# Sequence Changes in a Nanobody Against a DUF7674 Domain-Containing Protein

The target was the DUF7674 domain-containing protein from Dinghuibacter.

Target sequence: MGFGPEHRMINQYEVAACLKDELPQVSRGLSPLAALDVVANIQELTDYARKMASLMNLKEVRKCMVFAEKMYGKGNKYVRDVIENVFVFSFSTLFLGDRPRRKQLQALIPLSLYSVYVRQITAP

Starting nanobody, the first baseline: QVQLVESGGGLVQAGDSLRLSCAASGRDFSRYDMGWFRQALGKEREFVAVIDHERGSTYYTDSVKGRFTISRDNAKNTVYLQMNSLKPEDTAVYYCARLDPPRRRGGRISRLKYYWGQGTQVTVSS

Modelled complex:
Amino acid sequence: MGFGPEHRMINQYEVAACLKDELPQVSRGLSPLAALDVVANIQELTDYARKMASLMNLKEVRKCMVFAEKMYGKGNKYVRDVIENVFVFSFSTLFLGDRPRRKQLQALIPLSLYSVYVRQITAP
Amino acid sequence: QVQLVESGGGLVQAGDSLRLSCAASGRDFSRYDMGWFRQALGKEREFVAVIDHERGSTYYTDSVKGRFTISRDNAKNTVYLQMNSLKPEDTAVYYCARLDPPRRRGGRISRLKYYWGQGTQVTVSS
């Protein structure tokens, strides 16, 4: 990484603060100890996104996608791994339903996360 | 196996300062993130401060920002918590913890793993 002032991958301890700031409704579902655990934080985000998708609340699903994209783009290797293996991995269950619903939800996926998803479903 | 021993707790008055120490046994102390946590009577254990092993970056829960400082001394296998401007609400058992990085096995990523000390009581009287 860089050698100057703060050059900024987001680490695992910063994800909870970001989540609290940007999606407090998701952060409130976490116990105090679990709030430090990035897997727990991203699982809570994933559960919220699935609930909002089942209600076709596209605005809230989009907020989840934007948050996950931010963590993936700015995160260190561990944060990126958690986004891939918890959030993106869940997309197969997120996209259950008829074709019009799936198409609307798929349109919300940022390109960087969609590329990860395609790799996951096409892996040998 | 790591063992963590906290010391420095006690009874103090509001506004006082206190410094906690945590001595870690075992090898490779410098390769692990370390943290302080606390548990007040009737409450769940909560994060107070964490210091990472790579850059020494520090992270604090909101209620202690500006008052508490976590630091580490890798030569002594010790992590510290300097607590200034103590309030009655800071009364708790304080735990040191080693935070083992999660591991990826197959398609799974493990939860954060904690190794806890025995705790040291801090009591702040009004």
């Amino acid at each position: 990484m860089g050698f100057g002032p703060e050059h900024r991958m987001i680490n695992q301890y910063e994800v909870a603060a970001c989540l609290k700031d940007e999606l407090p409704q998701v952060s409130r579902g976490l116990s105090p100890l679990a709030a430090l655990d990035v897997v727990a934080n991203i699982q809570e985000l994933t559960d919220y996104a699935r609930k909002m998708a089942s209600l076709m609340n596209l605005k809230e699903v989009r907020k989840c996608m934007v948050f996950a994209e931010k963590m993936y783009g700015k995160g260190n290797k561990y944060v990126r791994d958690v986004i891939e293996n918890v959030f993106v991995f869940s997309f197969s269950t997120l996209f259950l339903g008829d074709r019009p619903r799936r198409k609307q939800l798929q349109a919300l996926i940022p390109l960087s996360l969609y590329s990860v998803y395609v790799r996951q479903i096409t892996a040998p | 196996q790591v063992q963590l021993v906290e010391s420095g707790g006690g009874l103090v008055q509001a506004g006082d300062s206190l410094r906690l120490s945590c001595a870690a046994s075992g090898r490779d102390f410098s390769r692990y993130d370390m943290g302080w946590f606390r548990q007040a009577l009737g409450k769940e254990r909560e994060f107070v401060a964490v210091i990472d092993h790579e850059r020494g970056s520090t992270y604090y829960t909101d209620s202690v920002k500006g008052r508490f400082t976590i630091s580490r001394d890798n030569a002594k296998n010790t992590v510290y918590l300097q607590m200034n401007s103590l309030k009655p609400e800071d009364t708790a058992v304080y735990y040191c913890a080693r935070l083992d990085p999660p591991r990826r096995r197959g398609g799974r990523i493990s939860r954060l793993k904690y190794y806890w000390g025995q705790g040291t009581q801090v009591t702040v009287s009004s």

No measured affinities stand behind the outcomes below; structures and binding calls alike were computed. Residues are numbered sequentially along each chain.

## 1. V50M

The first variant carried one mutation, V50M, in CDR2 of the binder. In the baseline, Val50 packed against Tyr13 and Leu36 of the target, a small nonpolar contact.

V50M appeared detrimental to binding, and the predicted loss was large. The baseline was kept. The model gave no reliable placement for Met50, so its contacts cannot be read. One plausible reason is size: methionine is longer than valine and may not have fitted the same space.

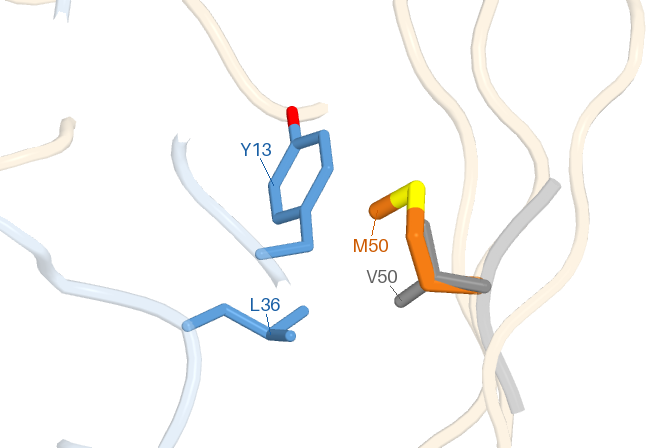
Close-up of V50M, with the old side chain in gray, the new one in orange and target residues Tyr13 and Leu36 in blue. Throughout, dashed lines are the polar contacts of just the one model drawn; the text follows the consensus of the predictions, so the two can differ.

## 2. Y59H and R111L

This variant paired a CDR2 mutation, Y59H, with a CDR3 mutation, R111L. The baseline's Tyr59 hydrogen-bonded to target Asn11 and packed against Asn11, Tyr13 and Glu14. Arg111 formed a salt bridge with target Asp37 and lay against Asp37, Val39 and Ala40.

Here was the call for Y59H with R111L: predicted binding was flat. The baseline stayed in place. His59 kept only the Tyr13 contact, while Leu111 gave up the salt bridge but still packed against Val39 and Ala40. The backbone of binder Leu112 also gained a hydrogen bond to Asp37. The retained nonpolar packing may have offset the lost polar contacts, though the pair cannot show what either mutation did alone.

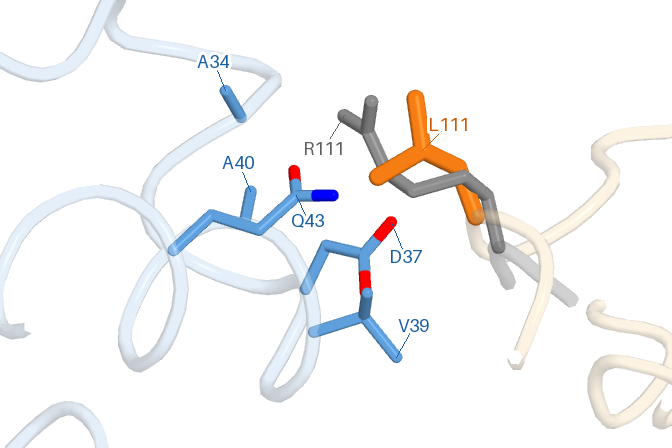
Close-up of R111L, with target residues Asp37, Val39 and Ala40 among those drawn.

## 3. G107N and S110K

Both mutations fell in CDR3. Gly107 made only marginal contact with target Asn85, and Ser110 was similarly peripheral to target Val39.

The predicted interface of G107N with S110K was likely equal to that of the baseline, which was not replaced. Asn107 now packed against target Phe89, Lys110 remained at the edge of Val39, and binder Pro102 gained packing on Val39. Neither original side chain had contributed much contact, which may be why replacing both changed little.

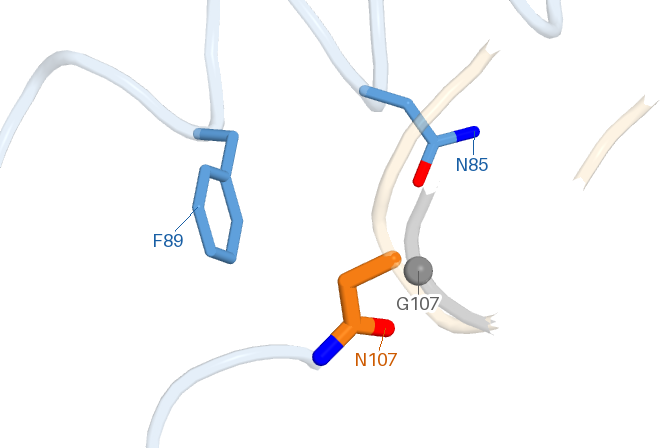
Close-up of G107N, with target residues Asn85 and Phe89 drawn.

## 4. V50P

This variant returned to CDR2 position 50, replacing valine with proline. Val50 still packed against target Tyr13 and Leu36 in the baseline.

V50P appeared beneficial to binding, by a plain predicted margin, and became the new baseline. Pro50 touched the same two target residues as Val50, so its own contacts do not explain the gain. Elsewhere, binder Tyr59 gained packing on target Ala17 but lost its hydrogen bond to Asn11 and its packing on Tyr13 and Glu14. Pro102 packed against Val39, and the backbone of Leu112 hydrogen-bonded to Asp37. Proline's rigidity may have favored a suitable loop shape, but this is only a possibility.

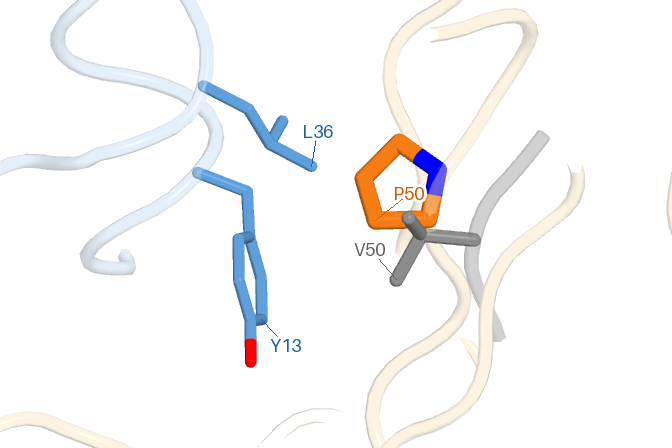
Close-up of V50P, with target residues Tyr13 and Leu36 drawn.

## 5. I109M

The next mutation, I109M, lay in CDR3. Ile109 packed against Val39, Asp81, Val82 and Asn85 of the target.

Here was the call for I109M: predicted binding was up, by a plain margin. The variant became the baseline. Met109 kept Val39, Val82 and Asn85, exchanged Asp81 for Val86, and so met a more nonpolar set of neighbors. In CDR2, binder Glu54 gained a salt bridge with target Lys77 and a hydrogen bond to Tyr78, and Tyr59 regained packing on Tyr13. Binder Asp62 lost its salt bridge with Lys20, and Pro101 lost its packing on Tyr78. Methionine's longer, flexible side chain probably suited this mostly nonpolar patch.

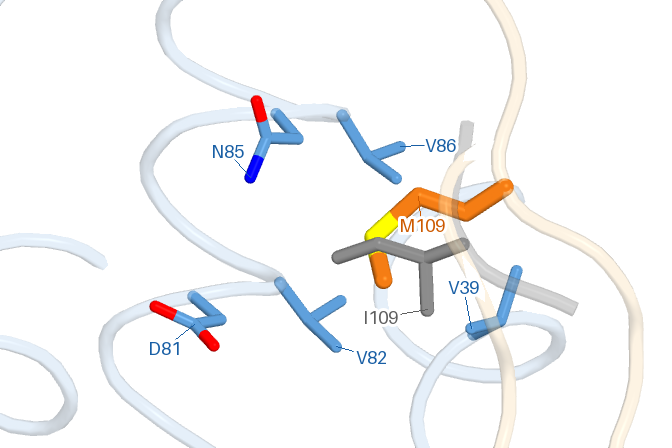
Close-up of I109M, with target residues Val39, Asp81, Val82, Asn85 and Val86 drawn.

## 6. P101L and S110T

Two CDR3 mutations were made together. Pro101 had no lasting contact with the target in the baseline, and Ser110 lay only at the margin of target Val39.

The predicted interface of P101L with S110T was likely better than that of the baseline, by a plain margin, and the variant was carried forward. Leu101 packed against target Gln12 and Tyr78, while Thr110 stayed as marginal as the serine had been. Binder Ser57 gained packing on Asn11. In exchange, Arg104 lost its hydrogen bond and packing with Asn85, and Met109 lost Val82. The new nonpolar contact at position 101 is a likely contributor, but the mutations were not separated.

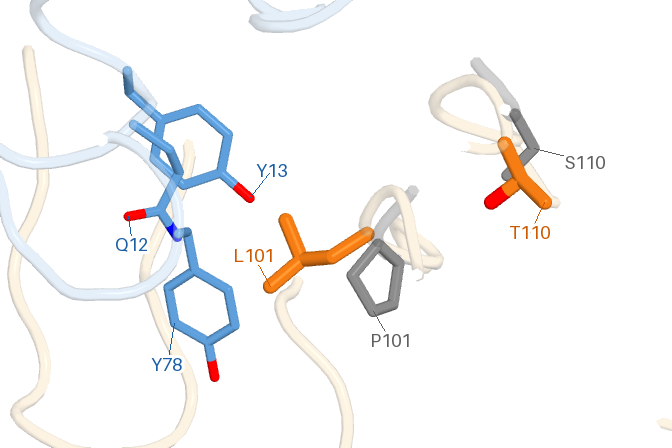
Close-up of P101L and S110T, with target residues Gln12, Tyr13 and Tyr78 drawn.

## 7. Y59R

This variant replaced the CDR2 tyrosine at position 59 with arginine. Tyr59 packed against Tyr13, Glu14 and Ala17 of the target.

Y59R appeared detrimental to binding, by a plain predicted margin, and the baseline was retained. Arg59 hydrogen-bonded to the backbone of target Tyr13 and still packed against Tyr13 and Glu14, but no longer against Ala17. Binder Arg55 gained a salt bridge and packing with target Glu6, while Glu54 lost its hydrogen bond to Tyr78. The cost of placing a full positive charge in this contact may have outweighed the added polar interactions.

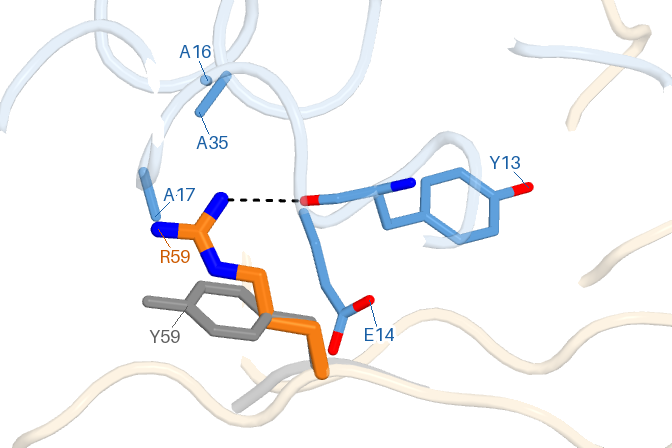
Close-up of Y59R, with target residues Tyr13, Glu14 and Ala17 among those drawn.

## 8. T58K and Y114T

T58K changed CDR2 and Y114T changed CDR3. The backbone of Thr58 hydrogen-bonded to target Asn11. The side chain of Tyr114 hydrogen-bonded to the backbone of target Leu33 and packed against the same residue.

Here was the call for T58K with Y114T: predicted binding was down, by a plain margin. The baseline did not change. Lys58 was left with only slight contact at Asn11, and Thr114 had no stable contact with the target. Threonine is much smaller than tyrosine, which probably explains the lost packing on Leu33, although the share of the decline due to each mutation is unknown.

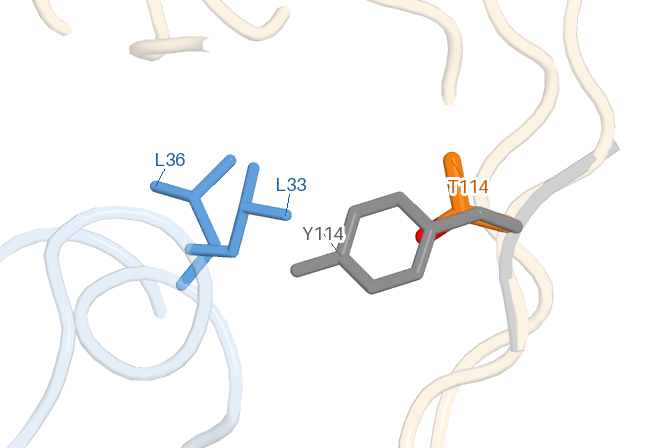
Close-up of Y114T, with target residues Leu33 and Leu36 drawn.

## 9. T58P and Y114G

The same two binder positions were changed again, this time to proline and glycine. The baseline still had the Thr58 backbone hydrogen bond to Asn11 and the Tyr114 contacts with Leu33.

The predicted interface of T58P with Y114G was likely far worse than that of the baseline, which was kept. Neither Pro58 nor Gly114 held a steady target contact. Glu54 also lost its salt bridge with Lys77, Ser57 its packing on Asn11, and Arg111 its packing on Ala40. Glycine has no side chain with which to replace tyrosine's packing, a probable part of the loss, but the two mutations remain entangled.

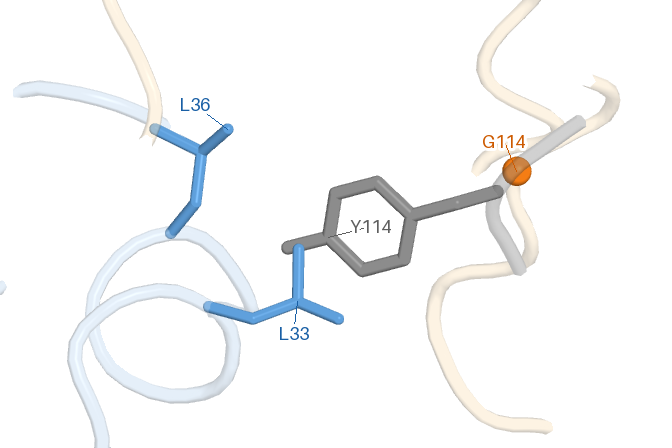
Close-up of Y114G, with target residues Leu33 and Leu36 drawn.

## 10. P50E and M109I

P50E altered CDR2, and M109I restored the starting residue in CDR3. Pro50 packed against target Tyr13 and Leu36; Met109 packed against Val39, Asn85 and Val86.

P50E with M109I appeared detrimental to binding, with a large predicted loss, so the baseline stood. The modelled placement was too uncertain for the new contacts to be interpreted. A negatively charged glutamate is a poor match for the nonpolar contact with Leu36, which may have contributed, but the pair does not isolate its effect.

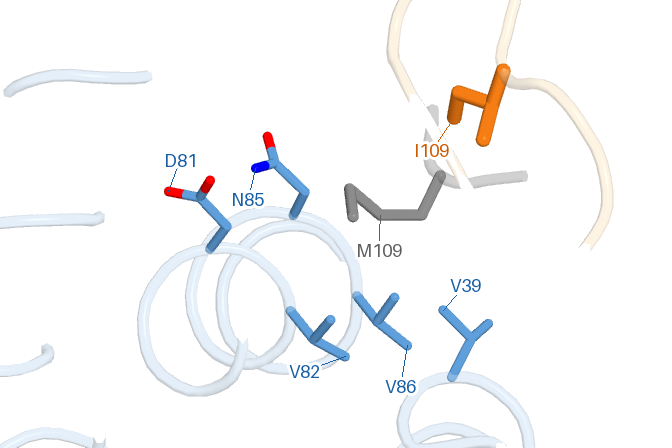
Close-up of M109I, laid onto the earlier design's pose, with target residues Val39, Asp81, Val82, Asn85 and Val86 drawn.

## 11. T110G

This single CDR3 mutation removed the side chain of Thr110, which made only fringe contact with target Val39.

Here was the call for T110G: predicted binding was down, by a plain margin, and the baseline was unchanged. Gly110 remained on the fringe of Val39. Around it, binder Pro102 gained packing and a backbone hydrogen bond to Tyr78, and Met109 gained Tyr78 but lost Val86. Glu54 lost both its salt bridge with Lys77 and its hydrogen bond to Tyr78. Glycine's extra flexibility may have unsettled the loop, since direct contact at position 110 hardly changed.

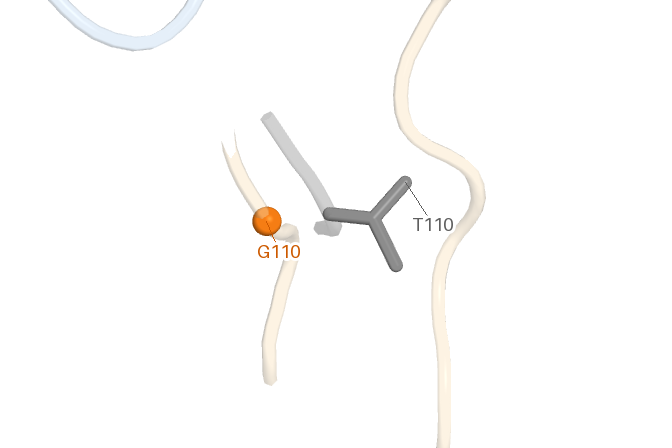
Close-up of T110G, with no target residue near enough to be drawn.

## 12. L99F and M109V

Both mutations were in CDR3. Leu99 packed against target Tyr13, and Met109 against Val39, Asn85 and Val86.

The predicted interface of L99F with M109V was likely far worse than that of the baseline, which remained in use. Phe99 kept the Tyr13 contact, whereas Val109 retained only Val39. The salt bridge between binder Glu54 and target Lys77 was also lost. Valine's shorter side chain probably could not cover the surface that methionine had, though L99F may also have contributed.

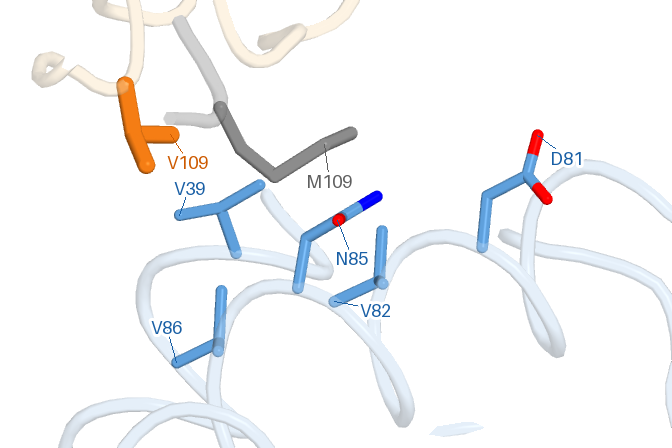
Close-up of M109V, with target residues Val39, Asp81, Val82, Asn85 and Val86 drawn.

## 13. D52L

D52L placed a nonpolar side chain in CDR2. Asp52 had only a glancing contact with target Gln12.

D52L appeared detrimental to binding, by a plain predicted margin, and was not carried forward. Leu52 did pack against target Asn11 and Tyr13. However, binder Glu54 lost its salt bridge with Lys77 and its hydrogen bond to Tyr78, and Ser57 lost its packing on Asn11. The new nonpolar contact probably did not repay those neighboring losses.

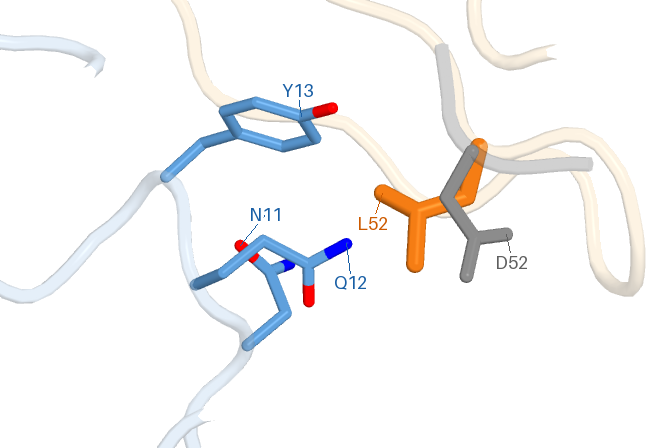
Close-up of D52L, with target residues Asn11, Gln12 and Tyr13 drawn.

## 14. Y59L and G107T

Y59L was in CDR2 and G107T in CDR3. Tyr59 packed against Tyr13, Glu14 and Ala17 of the target, while Gly107 only skimmed Phe89.

Here was the call for Y59L with G107T: predicted binding was flat, and the baseline was kept. Leu59 retained only Tyr13, and Thr107 still did no more than skim Phe89. An uncharged side chain that keeps the Tyr13 contact may be enough at position 59, although the paired change leaves some doubt.

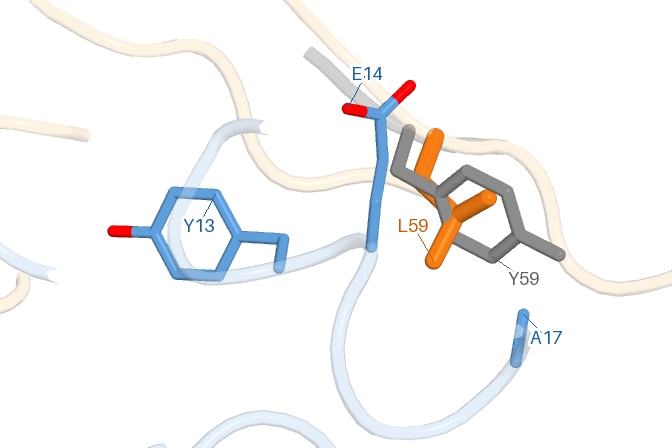
Close-up of Y59L, with target residues Tyr13, Glu14 and Ala17 drawn.

## 15. L99F and L112R

This variant changed two CDR3 leucines. Leu99 packed against target Tyr13. Leu112 packed against Leu36 and Asp37, and its backbone hydrogen-bonded to Asp37.

The predicted interface of L99F with L112R was likely far worse than that of the baseline, which was retained. Phe99 packed against both Tyr13 and Leu36. Arg112 formed a salt bridge with Asp37 but lost Leu36 and the backbone hydrogen bond. Arg104 regained its contacts with Asn85, while Glu54 lost Lys77, Leu101 lost Gln12 and Arg111 lost Val39. Exchanging a nonpolar side chain for a charged one beside Leu36 was probably unfavorable, but the effect of L99F was not isolated.

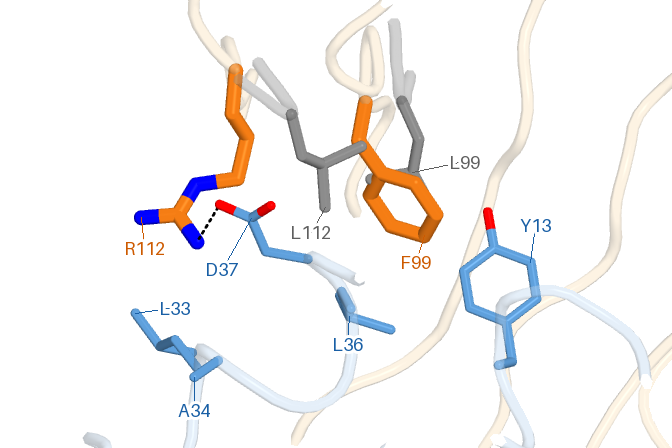
Close-up of L112R and L99F, with target residues Tyr13, Leu36 and Asp37 among those drawn.

## The best design

The best design was the baseline established by P101L and S110T. It combined those mutations with V50P and I109M, and its predicted binding was far better than that of the starting nanobody.

Final binder sequence: QVQLVESGGGLVQAGDSLRLSCAASGRDFSRYDMGWFRQALGKEREFVAPIDHERGSTYYTDSVKGRFTISRDNAKNTVYLQMNSLKPEDTAVYYCARLDLPRRRGGRMTRLKYYWGQGTQVTVSS

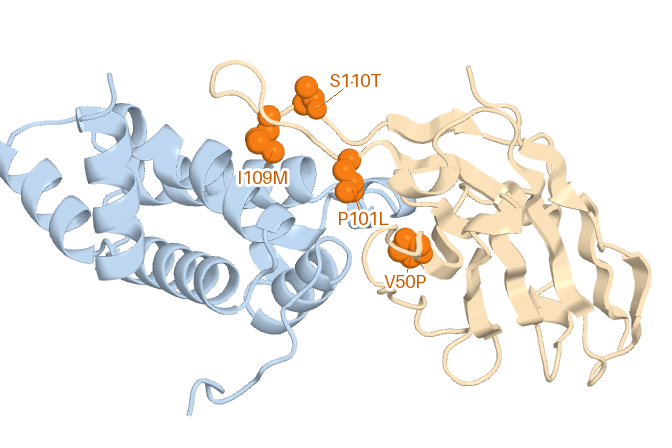
The whole final complex, with the target in pale blue, the binder in pale orange and the side chains that differ from the start shown as orange spheres.

## What this target wants from a binder

The predictions favor a largely nonpolar binding surface, supported by a few well-placed polar contacts. Position 50 favors compact proline against target Tyr13 and Leu36; methionine was predicted to be much worse there, and glutamate fared badly in a paired change. Position 109 favors methionine, whose length suits the patch around Val39, Asn85 and Val86. Isoleucine was predicted to be weaker, and valine appeared in a much weaker pair.

Leucine at 101 can reach Gln12 and Tyr78, although its benefit was never separated from that of threonine at 110. Threonine is itself favored over glycine at 110, despite its slight contact. Leucines at 99 and 112 are the safer choices beside Tyr13 and Leu36, but their replacements were tested only in combination. Tyrosine at 114 offers both packing and a hydrogen bond at Leu33, and the smaller residues tried there accompanied predicted losses, always alongside a change at 58.

Among polar contacts, Glu54 pairs with Lys77, and several weaker variants lost that link. Arg111 pairs with Asp37, yet one paired variant lost this salt bridge without a predicted penalty, so it may be dispensable. Position 59 tolerates uncharged or weakly basic replacements better than arginine. The predictions advise against putting charge into the nonpolar contacts, shortening the side chains that fill them, or assuming that an added contact will repay those lost nearby.